Q: The target is a DUF3297 domain-containing protein from Variovorax, possibly just one domain of it: MTEANPIPPLPDHLSIDPRSPHYLAGVFEHDIGIRFNDKERGDVEEYCISEGWIKVPAGKTLDRKGKPLLIKLKGKVEAFYR

The starting binder is an antibody Fv, numbered sequentially along each chain: VH: QVQLVQSGAEVKKPGSSVKVSCKASGYTFSVDEMHWVRQAPGQGLEWIGYISPDYDDIEYNQKFKDKATITADESTNTAYMELSSLRSEDTAVYYCARYKYFFKYWGQGTLVTVSS VL: DIQMTQSPSTLSASVGDRVTITCSASSSVGYLHWYQQKPGKAPKLLIYTVSSLQSGVPARFSGSGSGTEFTLTISSLQPDDFATYYCHQRLGYVSTFGQGTKVEVK

Backbone model:
Amino acid sequence: MTEANPIPPLPDHLSIDPRSPHYLAGVFEHDIGIRFNDKERGDVEEYCISEGWIKVPAGKTLDRKGKPLLIKLKGKVEAFYR
Amino acid sequence: QVQLVQSGAEVKKPGSSVKVSCKASGYTFSVDEMHWVRQAPGQGLEWIGYISPDYDDIEYNQKFKDKATITADESTNTAYMELSSLRSEDTAVYYCARYKYFFKYWGQGTLVTVSS
Amino acid sequence: DIQMTQSPSTLSASVGDRVTITCSASSSVGYLHWYQQKPGKAPKLLIYTVSSLQSGVPARFSGSGSGTEFTLTISSLQPDDFATYYCHQRLGYVSTFGQGTKVEVK
């Protein structure tokens, strides 16, 4: 029998990076969708709803550590569980 | 409920090709990555590559760049992987898996057997 | 490309044992995940992002590590835990699995 924890509400600001103060582990157990300007995106690594931005990879560009280079896009953000 | 359903097992002769399908449901297929992973009998997992249709984004493990061709059909929410110039060493179970931060959802696997 | 090496390749253990599996990367990795696989089944996510347990995974499983060295620990092995375990990382859009660690009955 699986013990169920309450599904945490999706925060205003969320990052996939576990070193970020905006990382919230429990949310990633569930399938998350993010819309930016009313269109769903699958590449969002960080969002902030109240400030109206997302961070996404800039094409295939990598930084000097081999991680995707992120760019901030400003617009309307909606986050939801599927 | 995310679901990945793969095509059935295949038996092929050396030198031929095979196209494995993976039909997805329960998420927005076109914006997420669909990956392919193989497992030869008694061996570990080997990552082959992925496609993300809306981003026109395809990457391959260099080991498989001349062996595998990954495509997708957004109208049917189906990813495909074609293996060419089959050899006995290509005998394996081939999985599709949806990546979103990690591989939580996997297809049931498709056994491809290459024998004379 | 990053090489991922698991140790040991095979581990014989008894119910109740503490089991530790290590995963070594040839260079620093960002996010590391652990999967469990039983014969004839697809892999199952156990631990994501080094130390976070996936829903439904018993608390006896834990993960730790950083940089190039990571561990999966089973604090008290149960019959359901006999399986093969894989670590997985992704860097620069390339994914790599460790070669696997089979945990089998002693």

How does it sit?

A: All structures and binding effects here are computed, not measured. VH CDR-H3 meets target Ile16, Phe28, Glu29, Asp31 and Ile32, while CDR-H1 lies along the Glu40 to Gly42 loop and CDR-H2 pairs acidic residues with target Lys60. VL CDR-L1 and CDR-L2 sit by target Pro18, and CDR-L3 covers the loop from Gly59 to Pro68.

Q: What's glutamate in place of VH Lys104 likely to do to binding?

A: Likely diminish it sharply. This CDR-H3 lysine hydrogen-bonds to the backbone of target Glu29. The variant has no reliable pose, but a negative charge near target Glu29 and Asp31 is plausibly repelled. The starting design remains the parent.

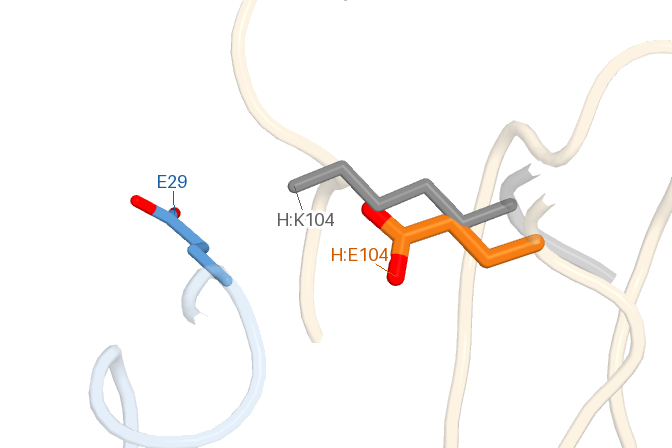
Glutamate in place of VH Lys104 near target Glu29, with the old side chain gray, the new one orange and target residues blue. In every panel, a dashed line is a polar contact in that particular model; a bond that most other predictions lack is treated as absent in the text.

Q: Should I expect phenylalanine in place of VH Asp32 to leave binding intact, or change it?

A: Change it, for the better, the prediction says. The CDR-H1 aspartate only grazes target Gly42 and Arg82, whereas the ring rests against Glu40 and Gly42, probably filling underused space. Nearby contacts shift too: VH Tyr105 gains target Asp31, and VH Tyr55 loses its hydrogen bond to Gly42. This becomes the parent.

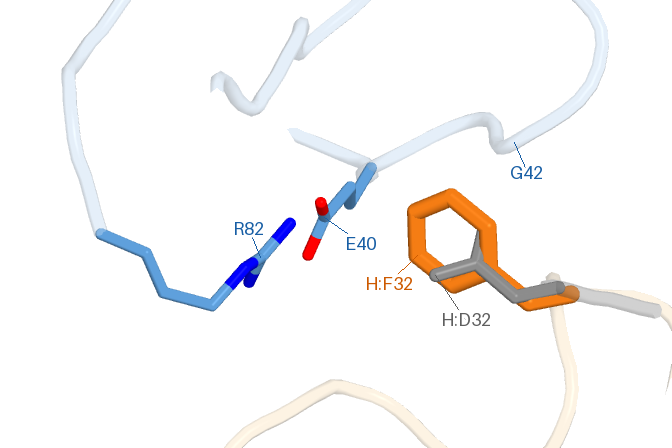
Phenylalanine in place of VH Asp32, with target Glu40, Gly42 and Arg82.

Q: Is the variant with tryptophan in place of VL Tyr93 going to bind worse?

A: No, it's predicted to bind better. The CDR-L3 tyrosine lies against target Lys60, Leu62 and Pro68 and hydrogen-bonds to the Gly59 backbone. Tryptophan trades Leu62 for Pro57 and bonds to the Lys60 backbone instead. Its broader ring seems to suit the prolines and the lysine's hydrocarbon stem. It carries forward.

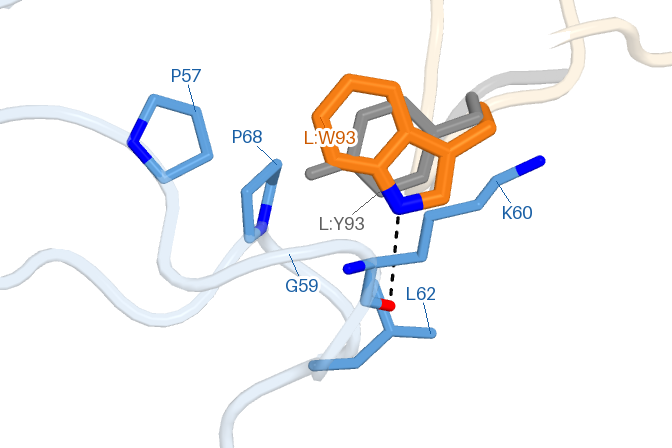
Tryptophan in place of VL Tyr93, with target Pro57, Gly59, Lys60, Leu62 and Pro68.

Q: Is the variant with glycine in place of both VH Asp57 and VL Tyr31 worth pursuing?

A: Not for binding; the prediction is essentially unchanged, so the parent stays. The aspartate's salt bridge to target Lys60 disappears, as does the tyrosine's contact with Ile16, Asp17 and Pro18. Those contacts may be dispensable, or offset by gains such as VL Trp93 reaching target Leu62.

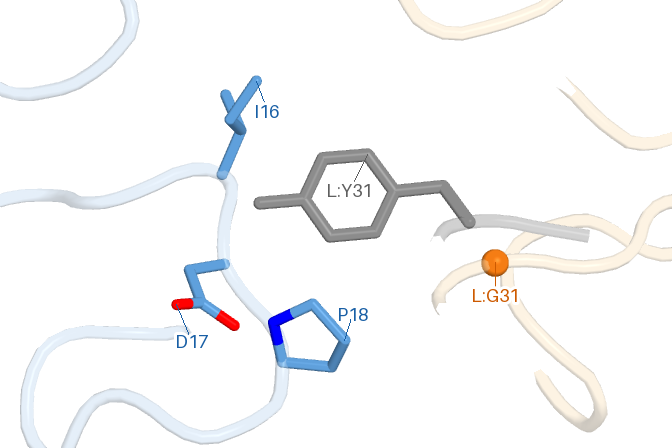
Glycine in place of VL Tyr31, with target Ile16, Asp17 and Pro18.

Q: Assess whether phenylalanine in place of both VH Val31 and VH Tyr101 damages binding.

A: It does; predicted binding suffers badly, and the variant is dropped. Val31 fits against target Glu40 and Arg41, with a backbone hydrogen bond to Gly42. Tyr101 touches target Ile16 and Phe28 and bonds to the Val44 backbone. Crowding at 31 or the missing hydroxyl at 101 could be responsible, but no dependable pose emerges, and neither substitution is isolated.

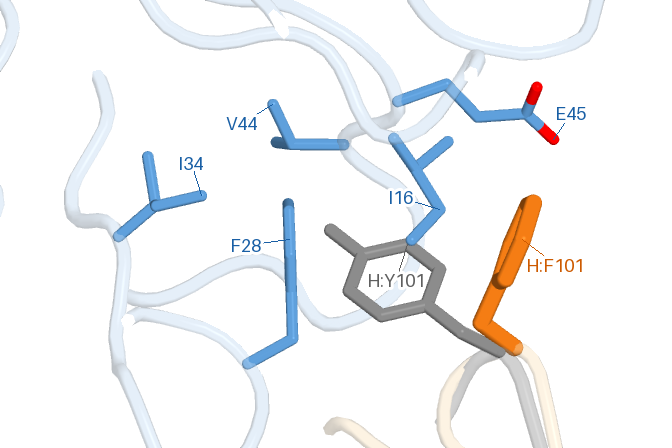
Phenylalanine in place of VH Tyr101, laid onto the parent's pose, with target Ile16, Phe28, Ile34, Val44 and Glu45.

Q: Is valine in place of VL Trp93 harmful or helpful?

A: Very harmful, by the prediction. Valine still touches target Lys60 but loses Pro57, Pro68 and the hydrogen bond. Neighbouring VL Gly92 also loses its backbone bond to target Gly66. A small hydrophobic group apparently cannot span this surface, so tryptophan stays.

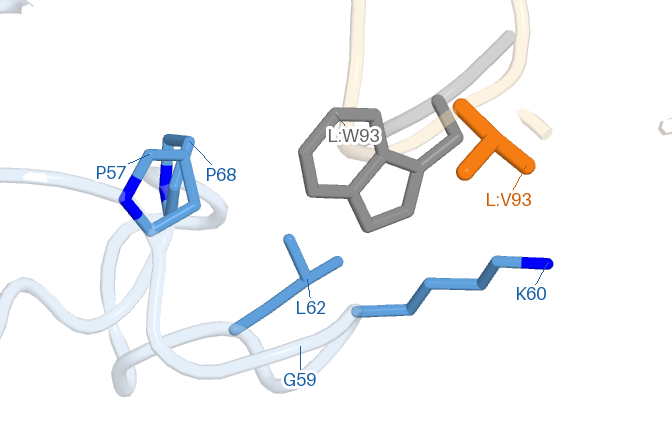
Valine in place of VL Trp93, with target Pro57, Gly59, Lys60, Leu62 and Pro68.

Q: What are glutamine in place of VH Lys100 and tryptophan in place of VH Tyr101 likely to do to binding?

A: Likely enhance it. The parent's lysine leans on target Ile32, whereas glutamine hydrogen-bonds to that residue's backbone. Tryptophan keeps tyrosine's contacts with target Ile16 and Phe28 and its bond to Val44, and adds Ile32. Fuller coverage of this hydrophobic patch may help, though the credit belongs to the pair. Both enter the parent.

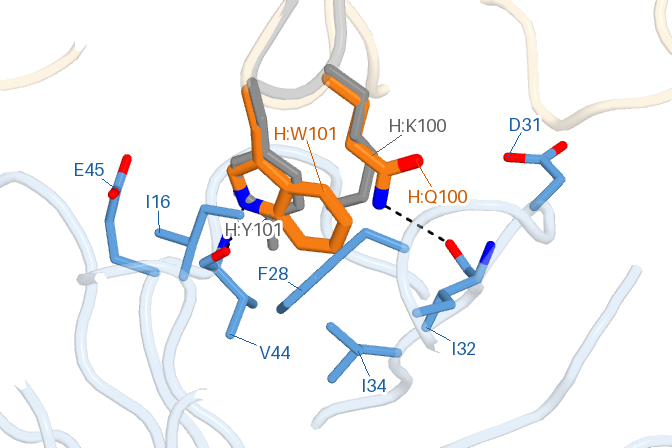
Glutamine and tryptophan in place of VH Lys100 and Tyr101, with target Ile16, Phe28, Asp31, Ile32, Val44 and their neighbours.

Q: Should I expect arginine in place of VH Val31, with glutamate in place of VH Ile58, to leave binding intact, or change it?

A: Change it, for the worse, in the prediction. Arginine keeps the backbone bond to target Gly42 but loses valine's contact with Arg41 and brings positive charge close to Lys39, a probable cost. In CDR-H2, isoleucine hardly reaches target Lys60, while the glutamate hydrogen-bonds to it through its own backbone. Neither is kept.

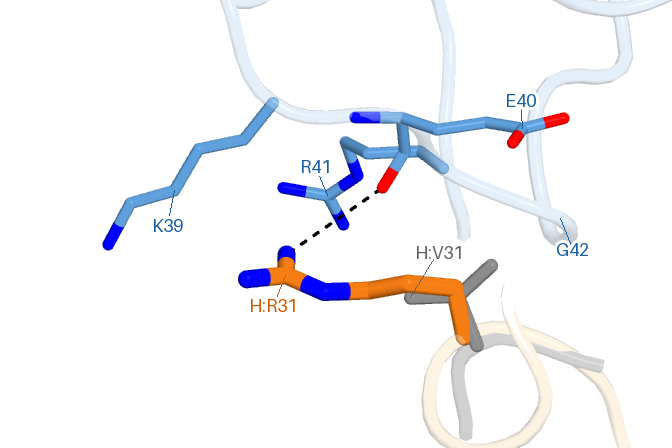
Arginine in place of VH Val31, with target Lys39, Glu40, Arg41 and Gly42.

Q: Is the variant with glutamate in place of VH Gly26 and aspartate in place of VL Leu91 going to bind worse?

A: No, about equally, as modelled. VH position 26 only brushes target Arg82 either way. Aspartate replaces leucine's contact with target Gly66 and Lys67 with a salt bridge to Lys67, while VL Gly92 loses its bond to Gly66. Gain and loss may cancel, and the parent stands.

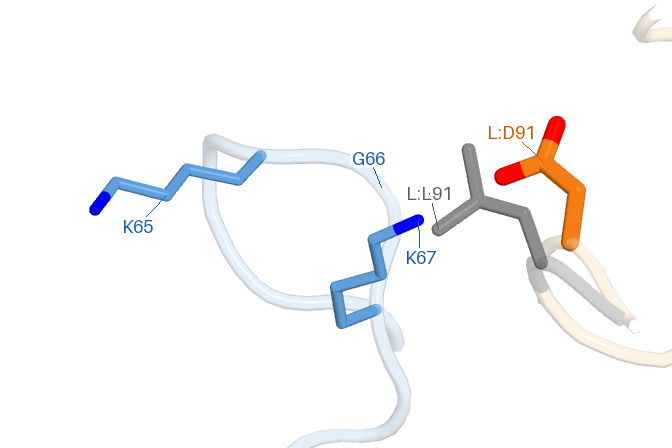
Aspartate in place of VL Leu91, with target Lys65, Gly66 and Lys67.

Q: Is the variant with serine in place of VL Thr49 worth pursuing?

A: Not for binding, which is predicted to stay much the same. The CDR-L2 threonine touches target Ile16, Pro18 and Tyr23 and hydrogen-bonds to Tyr23. Serine loses Ile16 and the bond, suggesting they contribute little. Threonine stays.

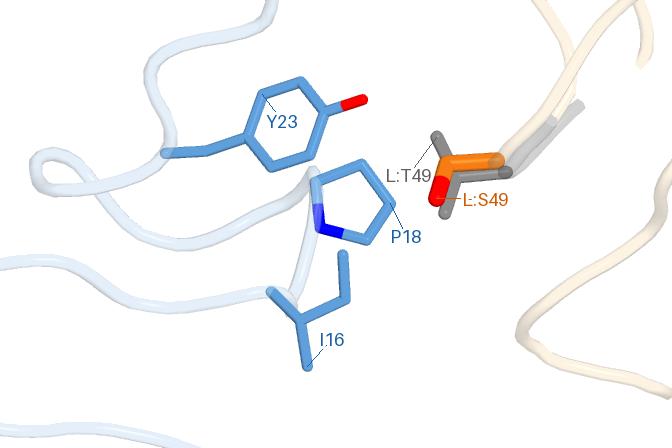
Serine in place of VL Thr49, with target Ile16, Pro18 and Tyr23.

Q: Assess whether arginine in place of VH Val31, on its own, damages binding.

A: It does; computed binding suffers greatly. Arginine gains a hydrogen bond to the target Glu40 backbone, but again gives up Arg41 and approaches Lys39. A long, positive side chain seems ill suited here, so valine stays. The milder loss in the earlier pair suggests that VH Glu58 partly compensated.

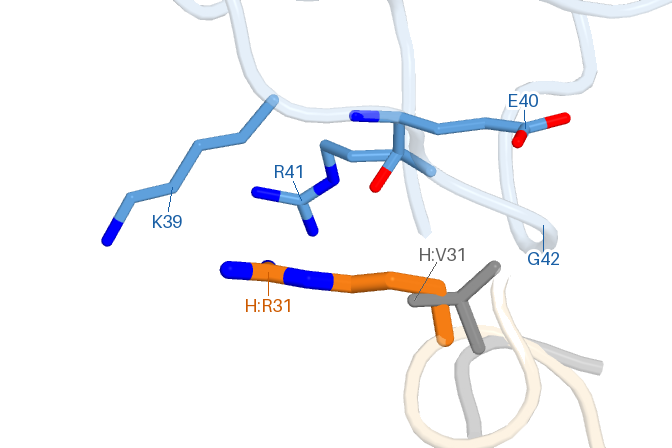
Arginine alone in place of VH Val31, with target Lys39, Glu40, Arg41 and Gly42.

Q: Is isoleucine in place of VL Tyr31 harmful or helpful?

A: Neither, the prediction suggests, so the parent is retained. Isoleucine keeps target Pro18 but lets go of Ile16 and Asp17. Together with the glycine variant, this implies that the CDR-L1 ring adds little.

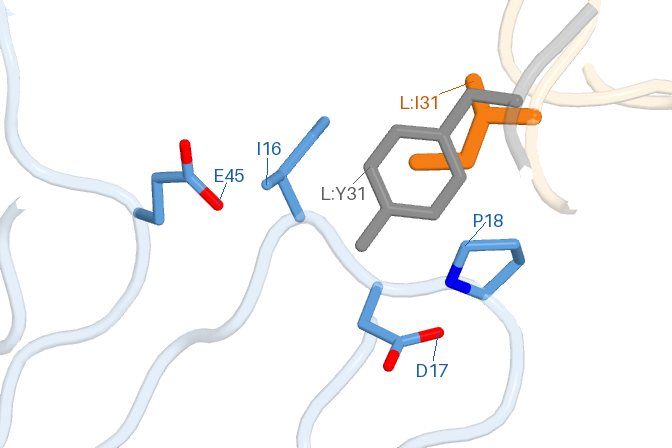
Isoleucine in place of VL Tyr31, with target Ile16, Asp17, Pro18 and Glu45.

Q: What's aspartate in place of VL Trp93 likely to do to binding?

A: Likely diminish it. Aspartate forms a salt bridge with target Lys60 but abandons Pro57 and Pro68, and the bond from VL Gly92 to target Gly66 goes too. Charge pairing apparently cannot replace a broad ring, so tryptophan remains.

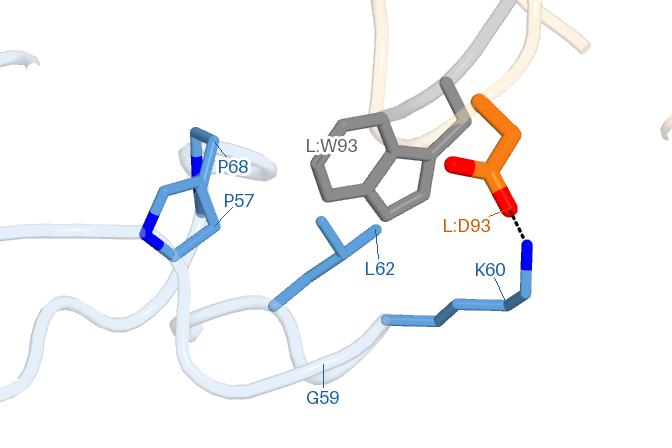
Aspartate in place of VL Trp93, with target Pro57, Gly59, Lys60, Leu62 and Pro68.

Q: Should I expect tyrosine in place of VH Arg98 to leave binding intact, or change it?

A: Leave it intact, as computed. The CDR-H3 arginine forms a salt bridge with target Asp31 but also sits near positive Arg82. Tyrosine makes no lasting contact, so attraction and repulsion may vanish together. Meanwhile, VH Lys104 shifts its hydrogen bond from the target Glu29 backbone to that of Phe28. The parent holds.

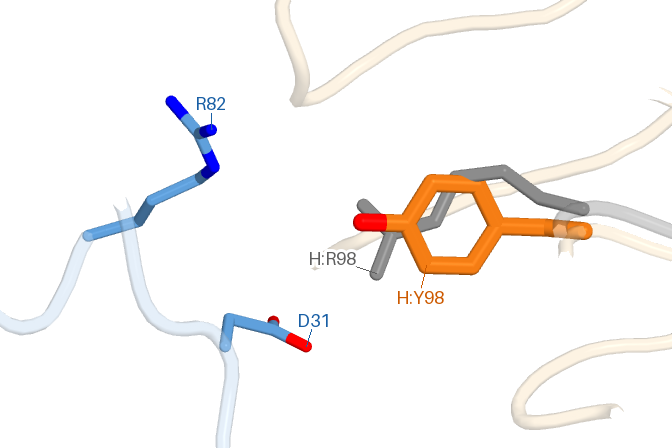
Tyrosine in place of VH Arg98, with target Asp31 and Arg82.

Q: Is the variant with histidine in place of VH Phe32 and arginine in place of VL Val94 going to bind worse?

A: No, about equally, according to the prediction. Phenylalanine in this parent lies against target Gly42 and Arg82. Histidine keeps Gly42 and hydrogen-bonds to Arg82, so another ring seems to serve. Neither residue at VL 94 steadily engages the target. The substitutions are not adopted.

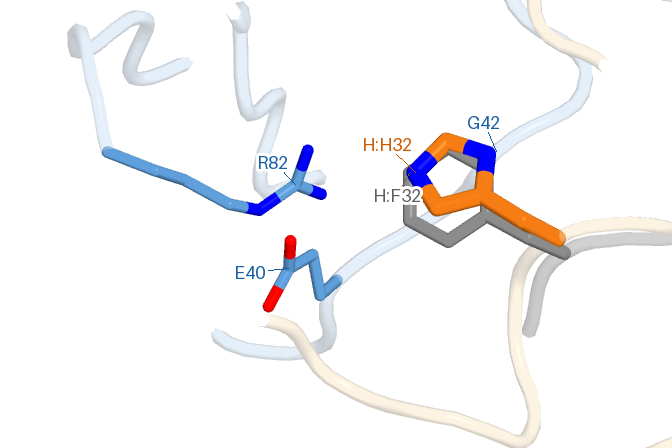
Histidine in place of VH Phe32, with target Glu40, Gly42 and Arg82.

Q: Which design is best overall?

A: The one carrying VH Phe32, Gln100 and Trp101 with VL Trp93. It is predicted to bind far better than the start, with a confidently modelled interface: VH: QVQLVQSGAEVKKPGSSVKVSCKASGYTFSVFEMHWVRQAPGQGLEWIGYISPDYDDIEYNQKFKDKATITADESTNTAYMELSSLRSEDTAVYYCARYQWFFKYWGQGTLVTVSS VL: DIQMTQSPSTLSASVGDRVTITCSASSSVGYLHWYQQKPGKAPKLLIYTVSSLQSGVPARFSGSGSGTEFTLTISSLQPDDFATYYCHQRLGWVSTFGQGTKVEVK

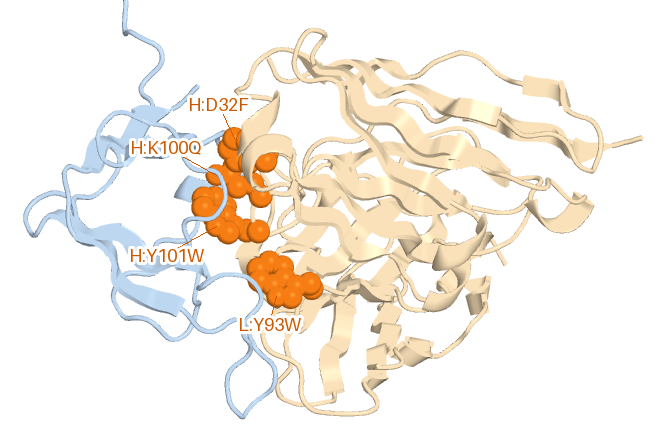
The final complex, with the target pale blue, the binder pale orange and side chains that differ from the start as orange spheres.

Q: What does this target want from a binder?

A: The predictions favor well-placed rings. Tryptophan at VL 93 spans target Pro57, Lys60 and Pro68, and phenylalanine, or perhaps histidine, at VH 32 covers Gly42 and Arg82. Tryptophan at VH 101, paired with hydrogen-bonding glutamine at 100, suits the patch of target Ile16, Phe28 and Ile32. They also favor keeping compact valine at VH 31 and lysine at VH 104.

VL 31, VL 49 and VH 98 look tolerant, and added salt bridges bring no predicted net gain. The things to avoid are glutamate at VH 104, arginine at VH 31 beside target Lys39, phenylalanine at VH 31 and 101 together, and small side chains at VL 93.